# Editing a minibinder against a Burkholderiales ATPase

The target was an ATPase with chaperone activity from Burkholderiales, possibly just one domain of it. Its site was mostly helical, with hydrophobic side chains lying among charged and polar ones.

Target sequence: MYDHNQTLVPDSFLALYTRNSRPTLERRELEARYEACEDLALHVAELCRNRQQGVDDAPEALHHCYDGLIAPPLSTPRPEAVWVVRRVAELLEWPVPGWVDSAGE

Starting binder, 75 residues: SMEELEEIIKKLYEELADLSEEDKEIFKKFAKKLLKKVRKVEDEEDKKKLMEEVIKLVAFIAKFIIEENEKEKKQ

Structure prediction before any mutation:
């Protein structure tokens, strides 16, 4: 296994900042945004888990998370907010609600 | 400054006082991780930018906890 000198950013997050096969952010900024989004997802997932929320709660709970992310003052760009919501669902082993696919557009 | 950031986090934590210890502990873990990141930044301009972002991140988590708790009370 290679030991890289950089944070490994998953392809799903890299895709958010790639246009015409080229990065649209400097690597340091990309890594910082990824780390913030991953940390948010981990902690939101832990909150949902502690509340004993399950698959039936996913559409509302994830929509609540999304609304908070895009609202001022945090004002997360919609593609990042969608990424966070998908990551929360992944961590909780929830299916991604149908509304998520259209929100990033 | 770090002192101002820490005071803001403390006030947010106090707003969670009546909520579960588990939710409060998750908030503390998140805030501690972010403060550690701020302390590692050497450039003062980069540090200031990170502090501003950290304020927004901790406020989001605190608000999410409060609002999820309010939702449970209606049930």
């Amino acid at each position: 296994m290679y030991d890289h000198n950089q944070t490994l950013v998953p392809d799903s997050f890299l895709a958010l900042y790639t246009r015409n096969s080229r990065p649209t952010l400097e690597r340091r900024e990309l890594e910082a945004r990824y780390e913030a989004c991953e940390d948010l997802a981990l902690h939101v997932a832990e909150l949902c888990r502690n509340r004993q929320q399950g698959v039936d709660d996913a559409p509302e709970a994830l929509h609540h998370c999304y609304d908070g992310l895009i609202a001022p003052p945090l004002s997360t760009p919609r593609p990042e907010a969608v990424w966070v919501v998908r990551r929360v669902a992944e961590l909780l082993e929830w299916p991604v609600p149908g509304w998520v696919d259209s929100a990033g557009e | 400054s770090m002192e101002e950031l820490e005071e803001i986090i403390k006030k947010l934590y106090e707003e969670l006082a009546d909520l579960s210890e588990e939710d409060k502990e998750i908030f503390k873990k998140f805030a501690k991780k972010l403060l550690k990141k701020v302390r590692k930044v050497e450039d003062e301009e980069d540090k200031k930018k990170l502090m501003e972002e950290v304020i927004k991140l901790v406020a989001f988590i605190a608000k999410f906890i409060i609002e999820e708790n309010e939702k449970e009370k209606k049930q």

The binder met the site with its second and third helices. Each candidate was made by editing the reference, the best design up to that point. All structures and binding outcomes here were computed, and none came from an assay.

## L57M

Binder L57, in helix 3, rested against target L40 and L74. Under L57M, predicted binding was better, and this candidate became the reference. Methionine kept L40 and exchanged L74 for A36, perhaps because its flexible, unbranched chain fitted this hydrophobic patch more easily.

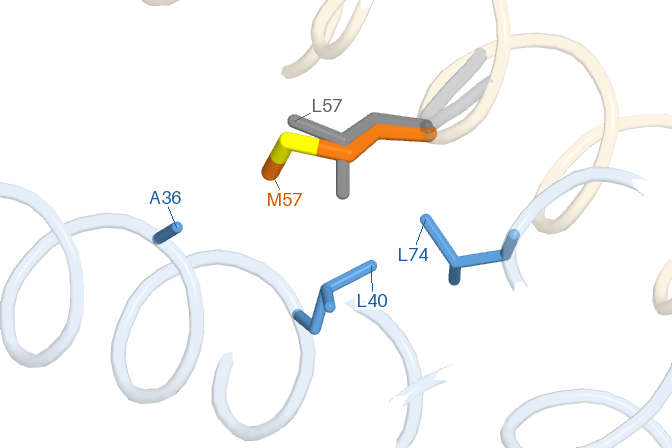
L57M beside target A36, L40 and L74, with the old side chain gray, the new one orange and target residues blue. Only one of the repeated predictions is pictured each time, with dashes for its possible hydrogen bonds; the discussion ignores those that don't recur across predictions.

## F60D and E68K

In helix 3, F60 lay against target L40, V44, G68, L69 and L74, while E68 touched target R51 and hydrogen-bonded to Q53 and H64. Put simply, the pair was predicted to make the binder stick far less tightly. No reliable bound arrangement emerged. Burying aspartate among hydrophobic residues was the likelier problem, though it was not tested alone.

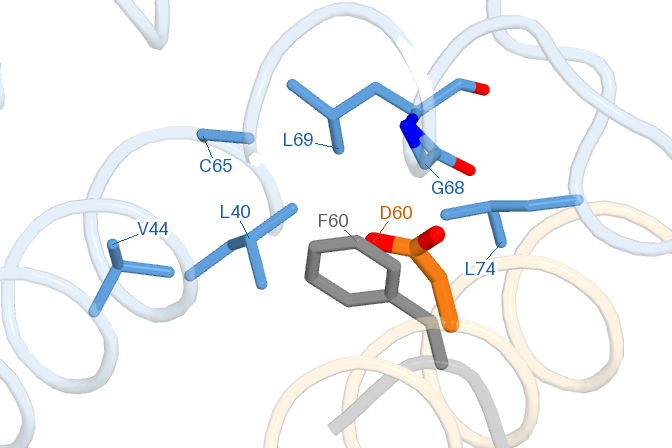
F60D with target L40, V44, C65, G68, L69 and L74.

## E68K and K71H

E68K returned alongside an edit to binder K71, which formed a salt bridge with target E60. Computed binding was essentially unaltered. K68 kept target R51 and Q53 but lost H64, and H71 only grazed E60. The lost contacts appeared dispensable, strengthening the suspicion against F60D.

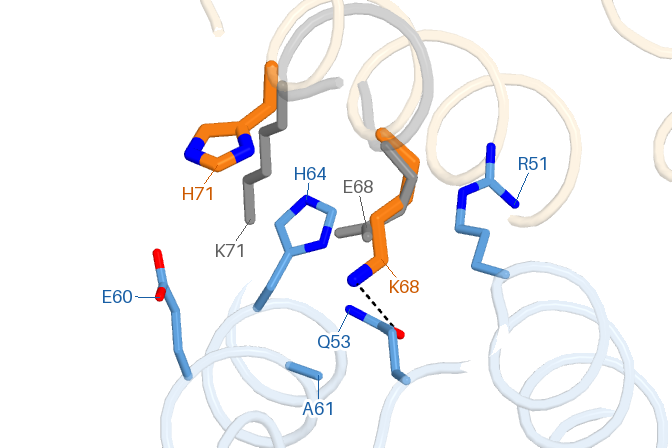
E68K and K71H with target R51, Q53, E60, A61 and H64.

## I61L and F64Y

In helix 3, I61 touched target L40, and F64 sat against target V44, L47, H64 and C65. Relative to the reference, predicted binding stayed about level. Leucine contacted L47 instead, while tyrosine preserved the ring's contacts and hydrogen-bonded to the backbone of target A61. That extra bond brought the pair no evident gain.

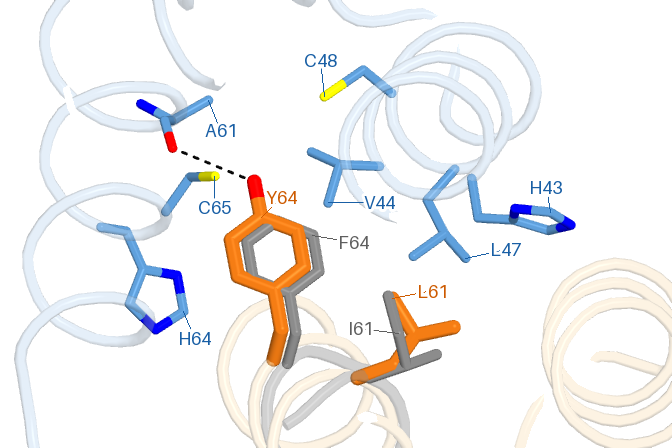
I61L and F64Y with target H43, V44, L47, C48, A61, H64 and C65.

## K56W and F60M

Binder K56 leaned on target loop residues P73 and L74, near the hydrophobic patch under binder F60. Modelled binding by this candidate trailed the reference by a wide margin. Tryptophan reached target L40, L69, L74 and T76, but M60 lacked V44 and G68, and binder M57 lost L40. The new bulk or the missing phenyl ring may have disturbed the fit.

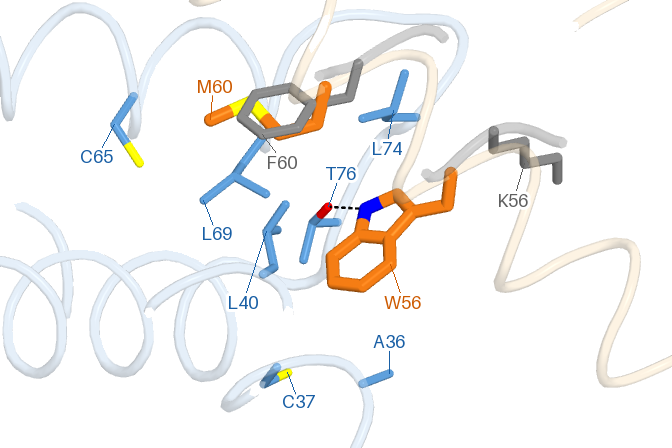
K56W and F60M with target A36, C37, L40, C65, L69, L74 and T76.

## K29L

K29, in helix 2, formed a salt bridge with target E46. The thing to know about K29L was that it left the predicted interaction much as it was. Leucine gave up the bridge and merely brushed target H43, suggesting that this charge pair contributed little.

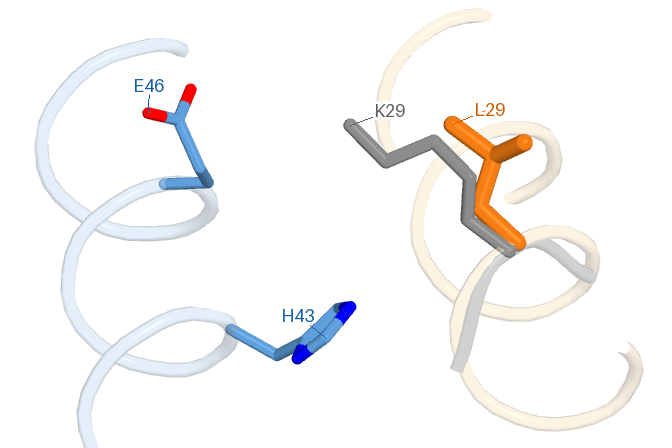
K29L with target H43 and E46.

## K49E

K49, in helix 3, had no lasting contact with the target. Under K49E, predicted binding was essentially unaffected. Glutamate found no steady partner either, which probably explained why the charge reversal was tolerated.

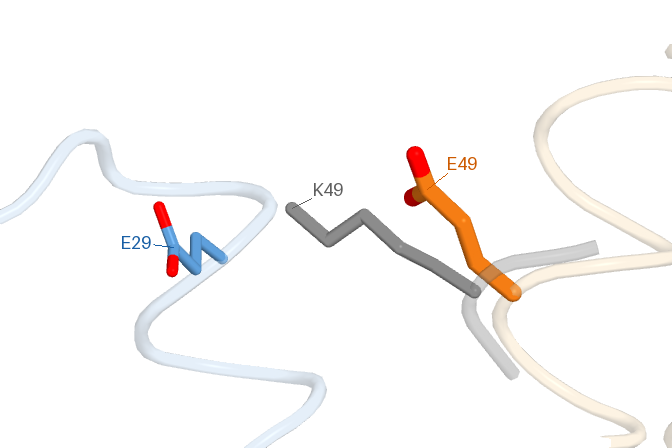
K49E with target E29.

## K33H and F60L

K33, in helix 2, formed a salt bridge with target D39, and binder F60 covered the hydrophobic patch. The two edits were predicted to make the binder stick less tightly. Histidine offered D39 a hydrogen bond instead, and leucine retained only target G68 and L69. Reduced hydrophobic coverage, the lost bridge or both could have been responsible.

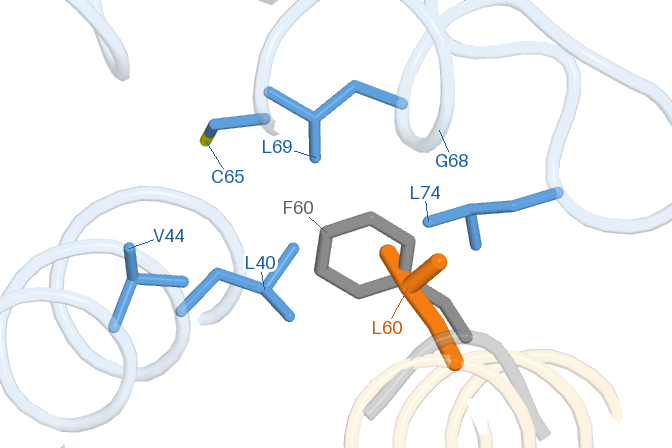
F60L with target L40, V44, C65, G68, L69 and L74.

## K33H and M57I

Binder K33 again started from its bridge to target D39, while M57 touched target A36 and L40. The computed result was much weaker binding. H33 hydrogen-bonded to D39, and isoleucine kept L40 but missed A36. A shorter, branched chain may have fitted poorly at 57, although K33H could share the blame.

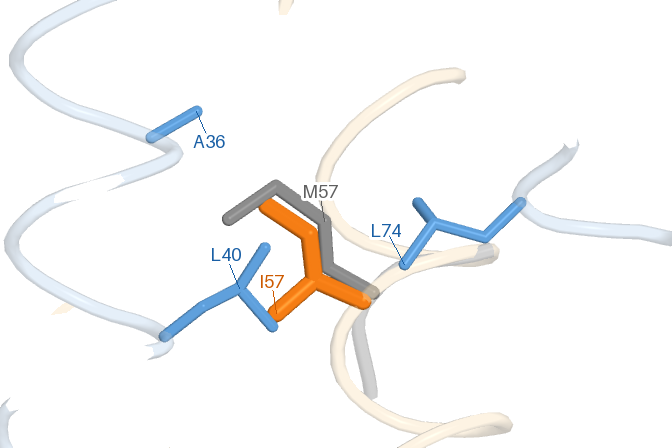
M57I with target A36, L40 and L74.

## D23H

D23, in helix 2, touched target L47 and formed a salt bridge with R51. Against the reference, predicted binding deteriorated sharply. Histidine scarcely reached either residue, and binder I26 lost target H43. This single edit suggested that a small acid facing R51 helped seat helix 2.

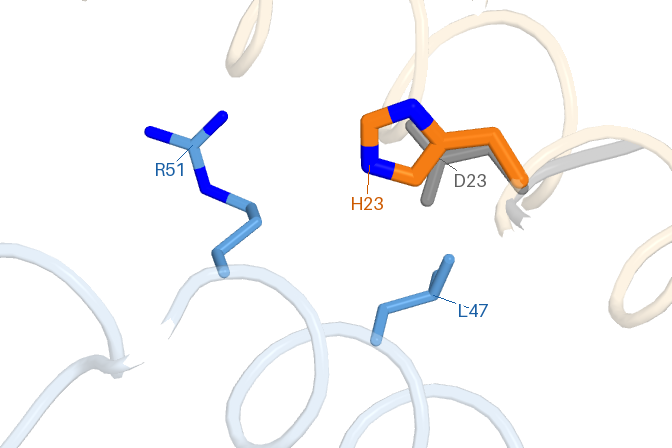
D23H with target L47 and R51.

## K56D

Binder K56 lay against target P73 and L74. Predicted binding by the K56D candidate resembled that of the reference. Aspartate kept both contacts, so this spot seemed to need neither length nor positive charge.

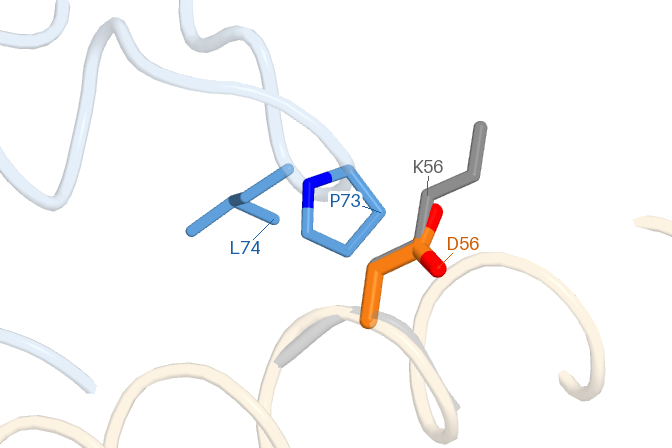
K56D with target P73 and L74.

## I26V and F30L

In helix 2, I26 touched target H43, E46, L47 and N50, and F30 touched target D39, L40 and H43. Together the edits strengthened the predicted interaction, and this candidate became the reference, carrying L57M with it.

Valine kept all but N50, while leucine touched only H43 and hydrogen-bonded to it through the binder backbone. The backbone of binder E22 and the side chain of D23 gained hydrogen bonds to target N50. Smaller side chains may have let the helix settle closer, but neither edit was tested alone.

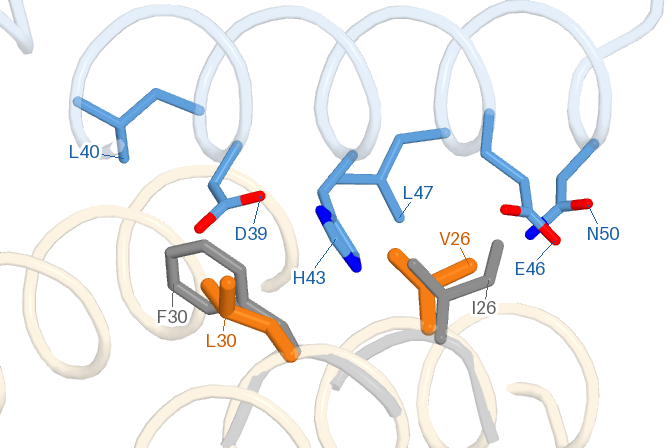
I26V and F30L with target D39, L40, H43, E46, L47 and N50.

## K56E and E68P

Binder K56 touched target P73 and L74, while E68 touched target R51 and hydrogen-bonded to H64. Under these edits, predicted binding was worse. E56 kept its contacts, but proline hardly met its partners, and binder E67, K71 and E72 also lost interactions. Since D56 and K68 had been tolerated, proline distorting helix 3 was the likelier cause.

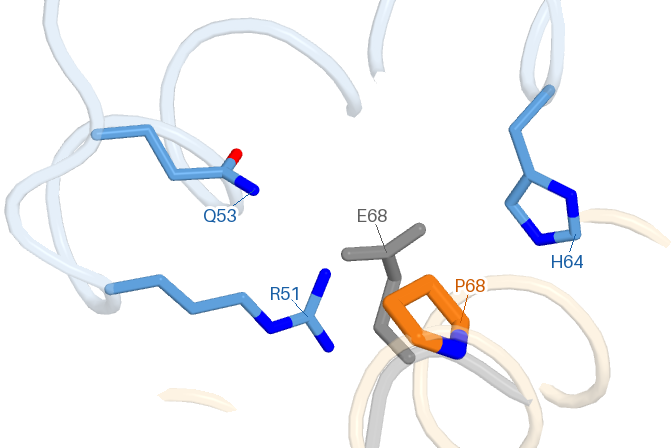
E68P with target R51, Q53 and H64.

## D23Y and M57V

Binder D23 now engaged target L47, N50 and R51, and M57 touched target A36 and L40. Put simply, this candidate was expected to stick far less tightly. Tyrosine lay against L47 and R51 without the salt bridge or N50 hydrogen bond, and valine missed A36. Both changes echoed earlier losses, so either could have mattered.

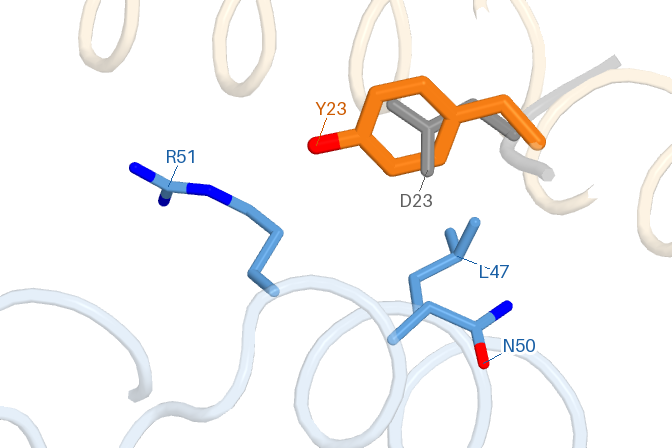
D23Y with target L47, N50 and R51.

## K29R

Binder K29 still paired with target E46. Computed binding for K29R was about the same. Arginine preserved the bridge, though binder L30 lost its backbone hydrogen bond to target H43. Together with K29L, this suggested a permissive position.

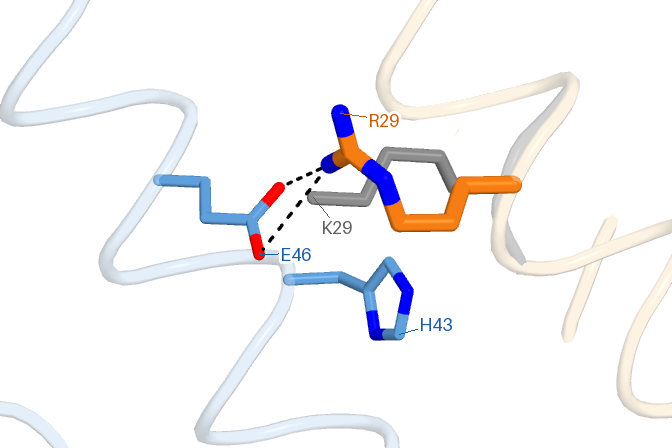
K29R with target H43 and E46.

## E22L and I61E

E22, in helix 2, touched target N50 and hydrogen-bonded to it through the backbone, while binder I61 now rested on target L47. Relative to the reference, predicted binding deteriorated. L22 kept the N50 contacts, but E61 made only glancing contact with target H43 and L47. Placing a charge beside hydrophobic L47 was the more plausible cause.

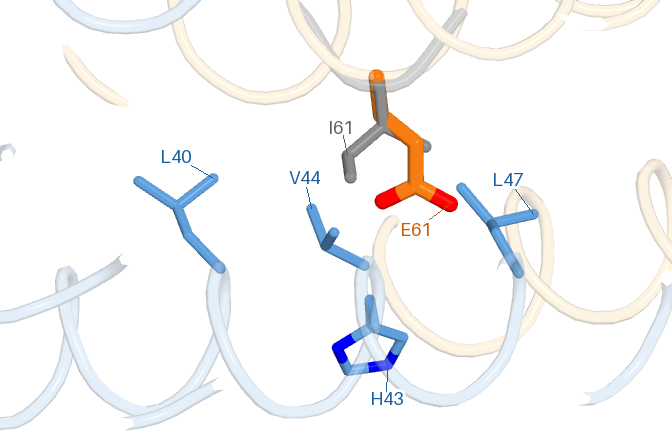
I61E with target L40, H43, V44 and L47.

## What the target wants from a binder

The best design combined L57M, I26V and F30L, and was predicted to bind far better than the start, with a confidently modelled interface.

Final sequence: SMEELEEIIKKLYEELADLSEEDKEVFKKLAKKLLKKVRKVEDEEDKKKLMEEVIKMVAFIAKFIIEENEKEKKQ

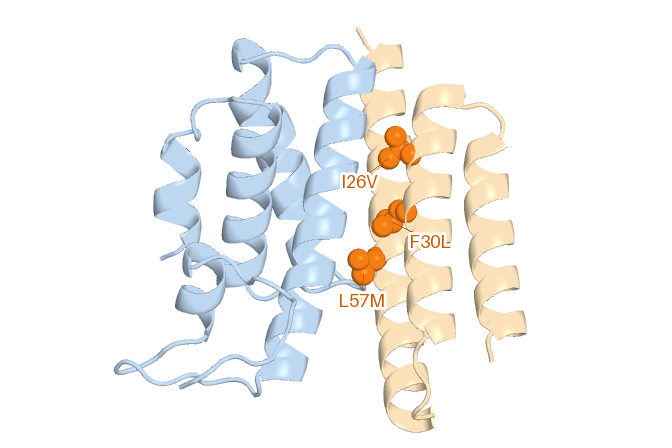
The final complex, with the target pale blue, the binder pale orange and side chains changed from the start as orange spheres.

The predictions favored a hydrophobic center on helix 3: methionine at 57 against target A36 and L40, phenylalanine at 60 across target L40, V44, G68, L69 and L74, an aliphatic residue at 61, and an aromatic ring at 64. On helix 2, they favored aspartate at 23 facing target N50 and R51, with the smaller valine and leucine together at 26 and 30. Lysine at 33, opposite target D39, was the safer choice, though its role was never isolated.

Binder positions 29, 49 and 56 tolerated changes of charge, as did 68 and 71 when edited together. The predictions argued against histidine at 23 and, from paired edits only, against tyrosine at 23, tryptophan at 56, isoleucine or valine at 57, replacing F60, an acid at 61, and proline at 68.